Q: A phenylalanine on one strand of the target, ADP-ribosylation factor 1-like isoform X1, lies among hydrophobic neighbours. How does this 63-residue minibinder meet it?

Target: MGILFTKLFSSLLGNKEARILVLGLDNAGKTTILYRLQMGEVVSTIPTIGFNVETVQYNNIKFQVWDLGGQTSIRPYWRCYFPNTQAIIYVVDSSDTDRLVIAKEEFHAILEEEELRGAVVLIFANKQDLPGALDTAAVTEALELHKLKSRQWAIFKTSAIKGEGLFEGLDWLSNTLKSGSG

Starting binder: PSEEANKMIAVYLLQMIILQGDIMDALEELEEDPNNEDAQERLAAYQEAYEEARQMVEELAAQ

Co-folded model of the target and the binder:
Amino acid sequence: MGILFTKLFSSLLGNKEARILVLGLDNAGKTTILYRLQMGEVVSTIPTIGFNVETVQYNNIKFQVWDLGGQTSIRPYWRCYFPNTQAIIYVVDSSDTDRLVIAKEEFHAILEEEELRGAVVLIFANKQDLPGALDTAAVTEALELHKLKSRQWAIFKTSAIKGEGLFEGLDWLSNTLKSGSG
Amino acid sequence: PSEEANKMIAVYLLQMIILQGDIMDALEELEEDPNNEDAQERLAAYQEAYEEARQMVEELAAQ
Repeated sequence: MGILFTKLFSSLLGNKEARILVLGLDNAGKTTILYRLQMGEVVSTIPTIGFNVETVQYNNIKFQVWDLGGQTSIRPYWRCYFPNTQAIIYVVDSSDTDRLVIAKEEFHAILEEEELRGAVVLIFANKQDLPGALDTAAVTEALELHKLKSRQWAIFKTSAIKGEGLFEGLDWLSNTLKSGSG
Repeated sequence: PSEEANKMIAVYLLQMIILQGDIMDALEELEEDPNNEDAQERLAAYQEAYEEARQMVEELAAQ
């Protein structure tokens, strides 16, 4: 475990800021819980028209987290966060089929943005600890991930409450970012 | 912090980000119905997991 972790971070962090967009989280813009971890770092949010972005930063790791909910009229405000995004992590609730239908439409709409075409996509089929959670094949079909023709992507089973699957997904992401520079 | 510590910090930070959404969802359910026992139990479990991840980040950052 320790040796594997060393290789992951060397490839992900390098000497550059790792800009990763984290999507699919309801209410992500309504919380201040992560502010306690910002050791003097400024967390930027864009105030409220049903849209908020939270930056979680430690050293050269930067996650930009936002709630895609809200009206399509605010999509132009998303574009200020797209430049230099290397990866998109999309987190879905595997136990909530109604949310998957909504997630499909929002997910594919964000991927049409020109500035995000170079970003690889990592999907977490989360809440696998709950009964009734769909497996990755069912989530892949529900999100129509096979329609991602010109983009590297992968899906992993995760349970954030158990801390399961997240390392494996980030390991894939790190390796993919190293080999995808061509 | 060491390169090993920074890698685990990224994992724990991502765990915290995801749990934050779950915490907020449970809080919203409790706003609508404060006696929702399922939401109360989920909130407590999410907060415990969140605090454990946060402590790991601080311990790793101190290396």

A: Every structure and binding outcome here is a model's prediction, not a measurement. The binder's first helix sets Leu14 and Ile17 against that residue, target Phe63, while its second helix reaches target Ile161 and Ile33. This design begins as the running best, on which each candidate is built.

Q: Is the Q20F candidate a poorer binder than the running best?

A: No, it is predicted to be about equivalent, and is not kept. Binder Gln20 rests against target Thr31, whereas phenylalanine meets target Ile46. The pose shifts, and binder Glu28 loses its hydrogen bond to target Asn27, so gains and losses may cancel.

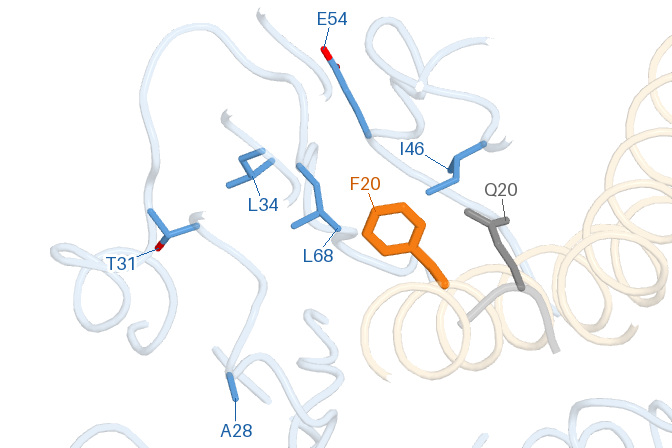
Q20F is shown with the old side chain gray, the new one orange, and target residues, including Thr31 and Ile46, blue. Throughout, dashed lines are the polar contacts of just the one model drawn; a bond that most other predictions lack is treated as absent in the text.

Q: Does Q15A favour binding or disfavour it?

A: It disfavours predicted binding. Binder Gln15 hydrogen-bonds to the target's Ala160 backbone and lies against its Leu166. Alanine only grazes them and has no amide to make that bond, which probably explains the loss.

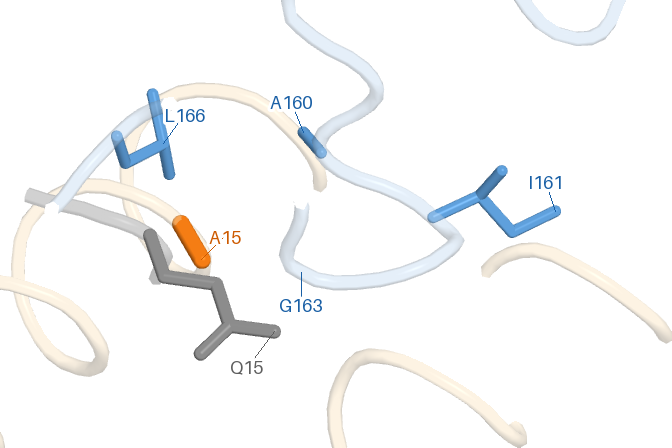
Q15A is shown beside target Ala160 and Leu166.

Q: Verdict on E4R+A10R+L14I?

A: Highly detrimental in the model, which cannot place the binder reliably. Binder Glu4 has no steady contact, but Ala10 touches target Phe9, and Leu14 sits among target Phe63, Ile89, Phe124 and Leu170. Added charge or altered branching could disturb this hydrophobic region; neither is isolated.

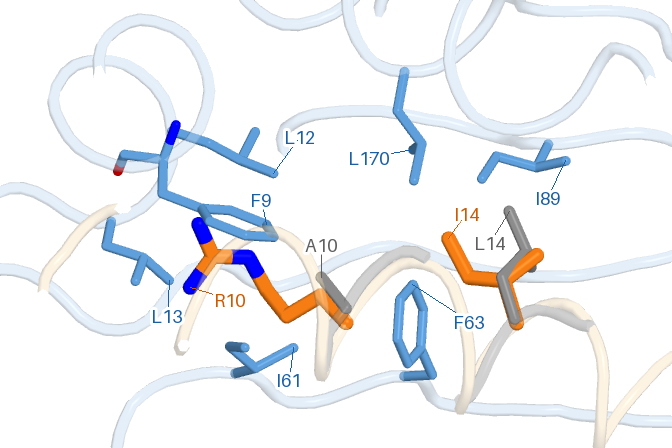
L14I and A10R are laid onto the earlier pose near target Phe9, Phe63 and Ile89.

Q: Weaker or stronger: the binder with E4A+I23V+M24E?

A: Weaker, as computed. Binder positions 4 and 23 have no lasting contact before or after. Position 24 trades target Lys30 for Thr32, and binder Glu28 loses its hydrogen bond to target Asn27. No single substitution can be blamed.

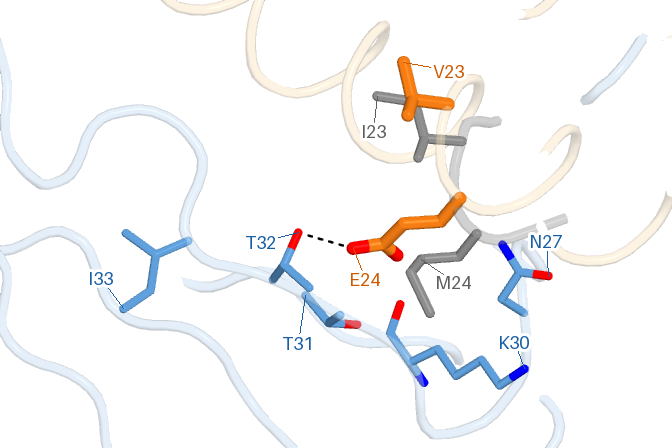
M24E and I23V are shown near target Asn27, Lys30 and Thr32.

Q: If L19Y were made, would you call the result a stronger or weaker binder?

A: Much weaker by prediction, with no dependable placement. Binder Leu19 fits against target Ala160 and Ile161, where tyrosine's larger, rigid ring may lack room.

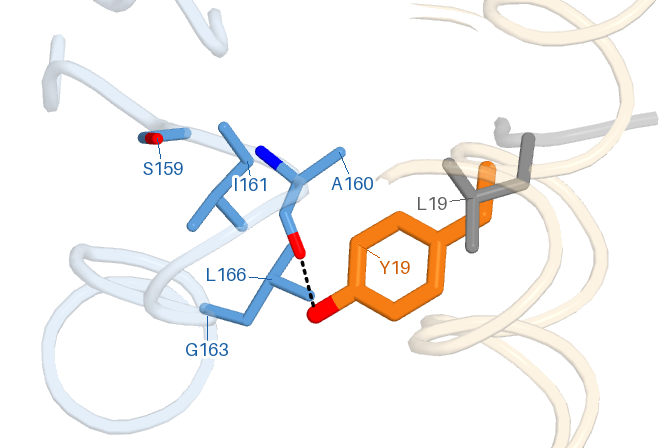
L19Y is shown beside target Ala160 and Ile161.

Q: Does M24Y+E28K+A49M tend to improve or spoil binding?

A: It is expected to spoil it. In a shifted pose, binder position 24 leaves target Lys30 for Asp26 and Asn27, position 28 loses its hydrogen bond, and position 49 stays against target Ile161. A new salt bridge from binder Asp25 to target Lys127 apparently fails to compensate.

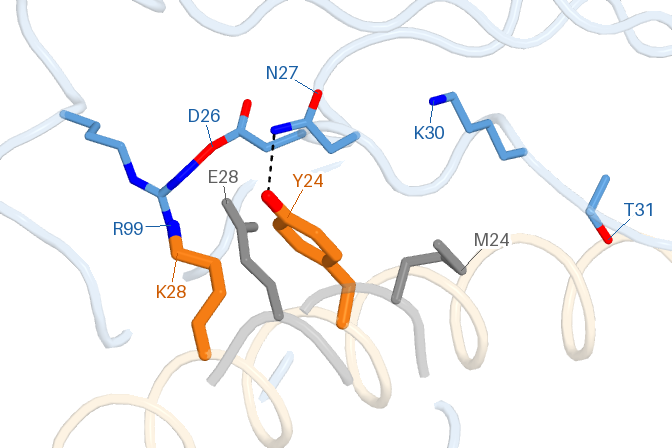
M24Y and E28K are shown near target Asp26, Asn27 and Lys30.

Q: Is K7Y+Q20F+Y50W a poorer binder than the running best?

A: Yes, it is modelled as poorer. Binder position 7 keeps target Phe9 but exchanges Phe5 and Thr6 for Phe167 and a hydrogen bond to the Asp171 backbone. Binder Phe20 moves to target Leu34, Leu37 and Met39, and position 50 from target Ile33 to Val42. The rings all find partners, but in a displaced pose that seems less favourable.

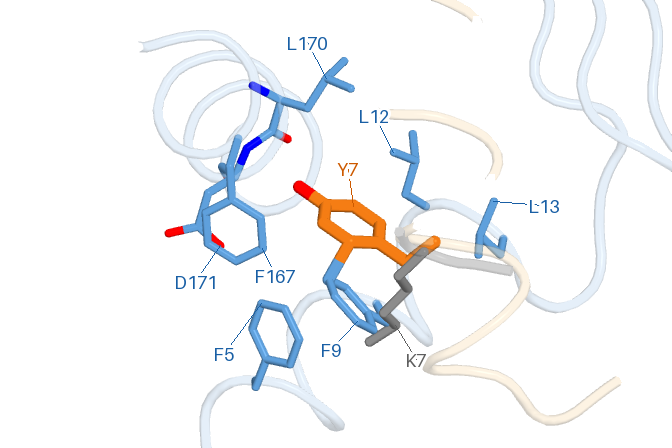
K7Y is shown with target Phe9, Phe167 and Asp171.

Q: Does L14E favour binding or disfavour it?

A: It strongly disfavours predicted binding, leaving no trustworthy pose. Binder Leu14 nestles among target Phe63, Ile89, Phe124 and Leu170. A carboxylate there would probably give up water without finding a polar partner.

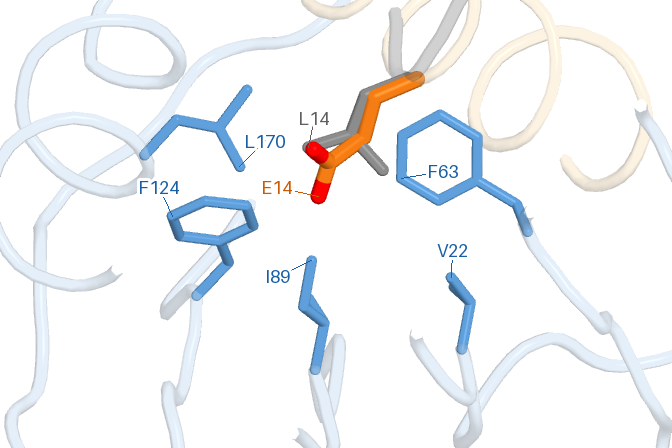
L14E is laid onto the earlier pose among target Phe63, Ile89, Phe124 and Leu170.

Q: Verdict on E4M+A45P+Y50G?

A: Very detrimental as computed, and the placement becomes uncertain. Binder Ala45 brushes target Ile161, and binder Tyr50 leans on target Ile33. Proline and glycine both tend to destabilize helices, so damage to the second helix is plausible, though unproven.

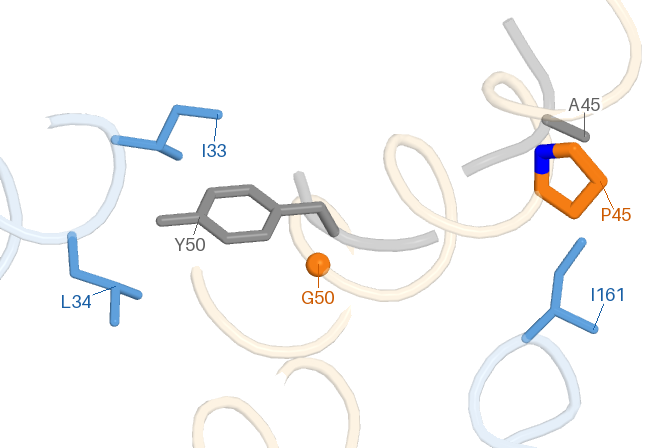
Y50G and A45P are laid onto the earlier pose near target Ile33 and Ile161.

Q: Weaker or stronger: the binder with K7S+I18V+Q20F?

A: Far weaker in the model, without a reliable pose. Binder Ile18 contacts target Val91, Phe124 and Ala160, where the shorter valine might leave a gap. Q20F alone is about neutral, but replacing binder Lys7, which meets target Phe5, Thr6 and Phe9, could also contribute.

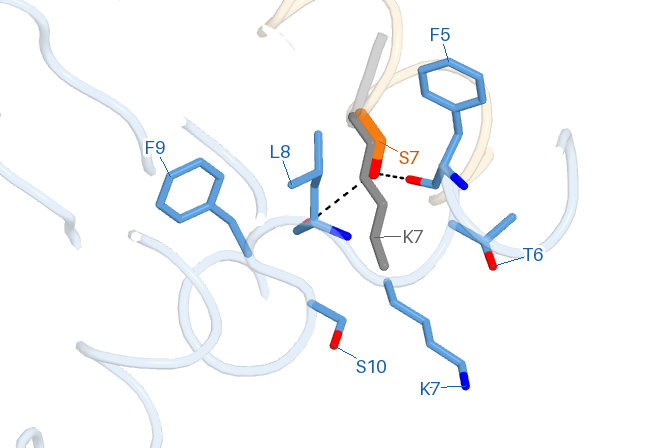
K7S is shown near target Phe5, Thr6 and Phe9.

Q: With A10D+L19F+R54Y, would you call the result stronger or weaker?

A: Much weaker by prediction, and no clear pose emerges. Binder Asp10 would bring charge beside target Phe9, while binder Phe19 may crowd target Ala160 and Ile161, as suspected for tyrosine. Binder Arg54 has no stable contact to lose. The effects cannot be separated.

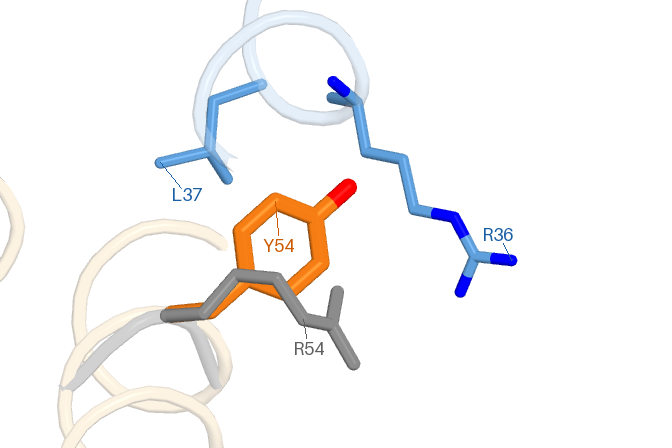
R54Y is laid onto the earlier pose near target Arg36 and Leu37.

Q: Does the A10I substitution tend to improve or spoil binding?

A: It greatly improves predicted binding and gives the new running best. Where binder Ala10 touches only target Phe9, isoleucine reaches target Leu13, Tyr58, Ile61 and Phe63. Binder Leu13 also gains contact with target Tyr58. The larger side chain probably fills hydrophobic space that alanine leaves empty.

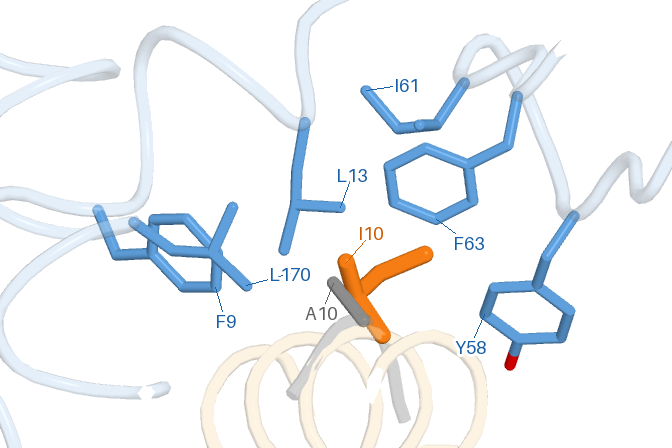
A10I is shown among target Leu13, Tyr58, Ile61 and Phe63.

Q: Is N6Q+K7S+R54K a poorer binder than that running best?

A: No, it is predicted to be better, and all three substitutions carry forward alongside A10I. Binder position 6 stays against target Tyr58 but moves its hydrogen bond from there to Asn59. Position 7 leaves target Phe9 and Leu13 and hydrogen-bonds to the target backbone at Thr6 and Leu8. Binder Glu3 gains a salt bridge with target Lys7, binder Asp25 loses a hydrogen bond to target Asn27, and position 54 still has no steady partner. The new polar contacts may help, but the credit belongs to the set.

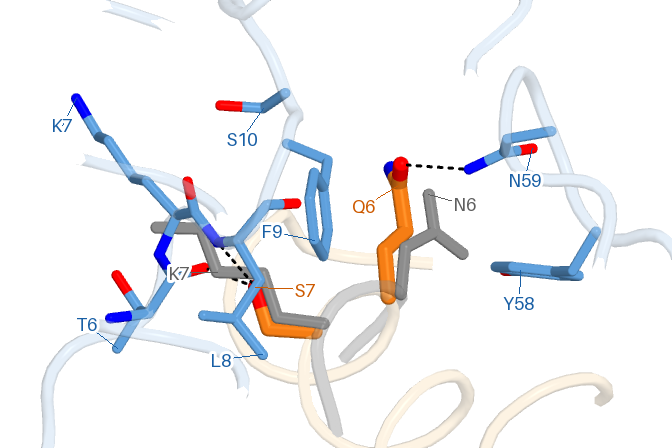
K7S and N6Q are shown with target Thr6, Leu8, Tyr58 and Asn59.

Q: Does M24F+E28R+Q47H favour binding or disfavour it?

A: It disfavours modelled binding. Binder position 24 keeps target Asn27 and Lys30, and position 47 remains unengaged. Where binder Glu28 only skims target Asn27, arginine forms a salt bridge with target Asp26 but also nears target Arg99, whose repulsion may offset it.

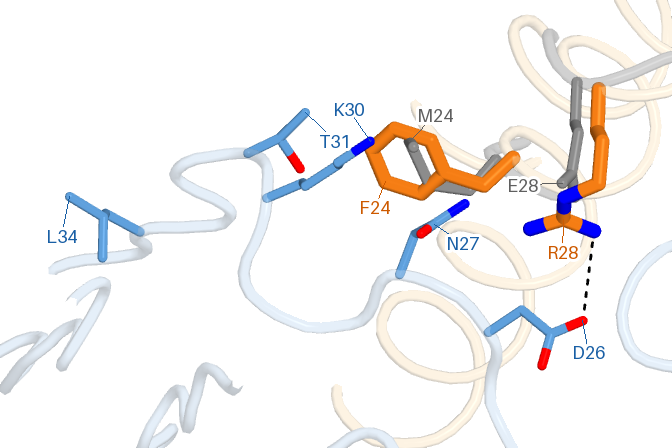
M24F and E28R are shown near target Asp26, Asn27 and Lys30.

Q: Verdict on E4M+L13G+Q15R?

A: Severely detrimental by prediction, with no convincing placement. Binder Glu4 hardly reaches target Leu4, but binder Leu13 rests on target Val56 and Tyr58. Glycine removes that side chain and may loosen the helix, while arginine may not reproduce binder Gln15's bond to target Ala160.

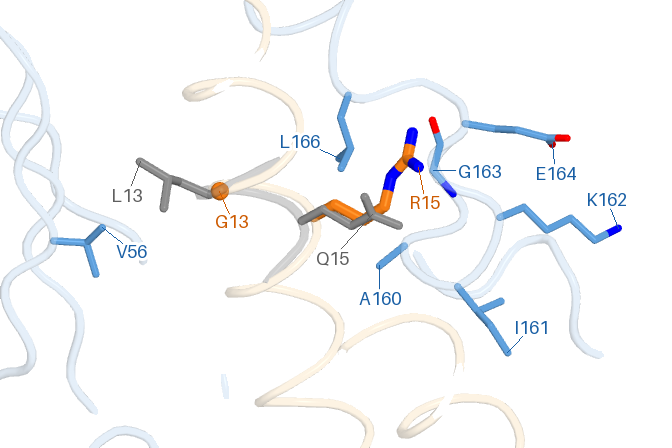
Q15R and L13G are laid onto the earlier pose near target Val56, Ala160 and Leu166.

Q: Weaker or stronger: the binder with I9Y+I10T+R42I?

A: Far weaker, as computed. Binder position 9 keeps target Tyr58, and position 42 settles more fully against target Leu130. Binder Thr10 retains target Phe9 and Phe63 but loses Tyr58. The pose shifts, parting binder Leu14 from target Phe63 and binder Met24 from target Lys30. The smaller, polar threonine is a likely contributor, though not isolated.

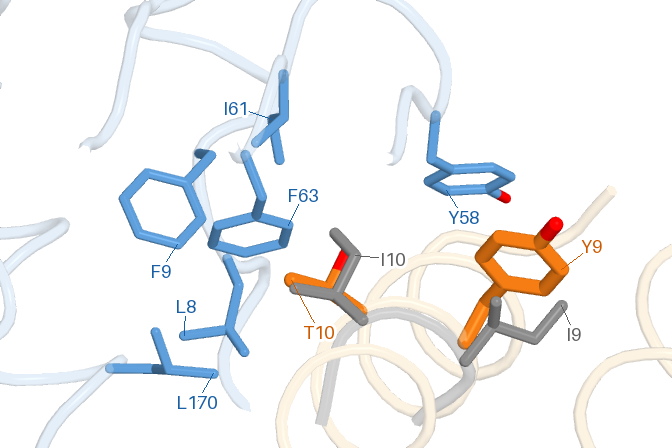
I10T and I9Y are shown with target Phe9, Tyr58 and Phe63.

Q: If V11G were made, would the result be stronger or weaker?

A: Much weaker in the model, which finds no reliable pose. Binder Val11 lies against target Phe167. Glycine probably costs both that contact and helix stability.

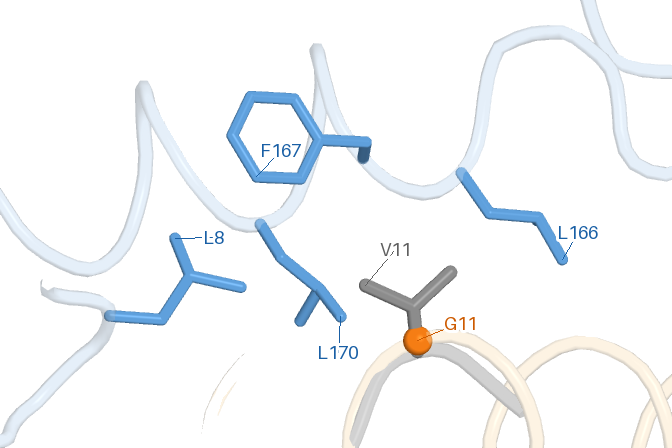
V11G is laid onto the earlier pose near target Leu166, Phe167 and Leu170.

Q: Which design is best overall?

A: The one carrying N6Q+K7S+A10I+R54K, which has a confidently modelled interface and is predicted to bind far better than the start.

Final binder: PSEEAQSMIIVYLLQMIILQGDIMDALEELEEDPNNEDAQERLAAYQEAYEEAKQMVEELAAQ

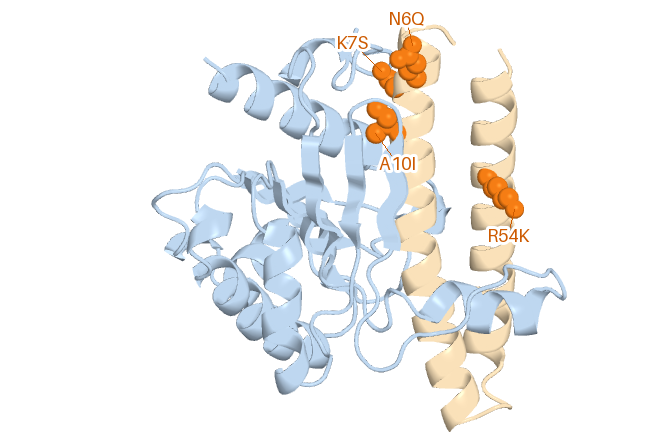
The final complex shows the target in pale blue and the binder in pale orange, with side chains that differ from the start as orange spheres.

Q: What does this target want from a binder?

A: The predictions favour a first helix with an aliphatic face. Binder Ile10, Leu14 and Ile17 surround target Phe63, with isoleucine at position 10 the clearest single gain. Binder Val11 covers target Phe167, Ile9 and Leu13 meet target Tyr58, Ile18 reaches target Val91 and Phe124, and Leu19 joins the second helix's Tyr46 and Ala49 at target Ile161.

Around that face they favour polar partners: binder Gln15 for the target's Ala160 backbone, and Gln6 and Ser7, supported only in combination. Salt bridges link binder Glu3 to target Lys7 and binder Asp22 and Asp25 to target Lys127, though no candidate varies those acids.

They disfavour glutamate at binder position 14, tyrosine at 19, glycine at 11 and alanine at 15. Combined substitutions also caution, less directly, against polar or charged residues at 10, helix breakers, and aromatic rings that gain contacts while displacing the binder.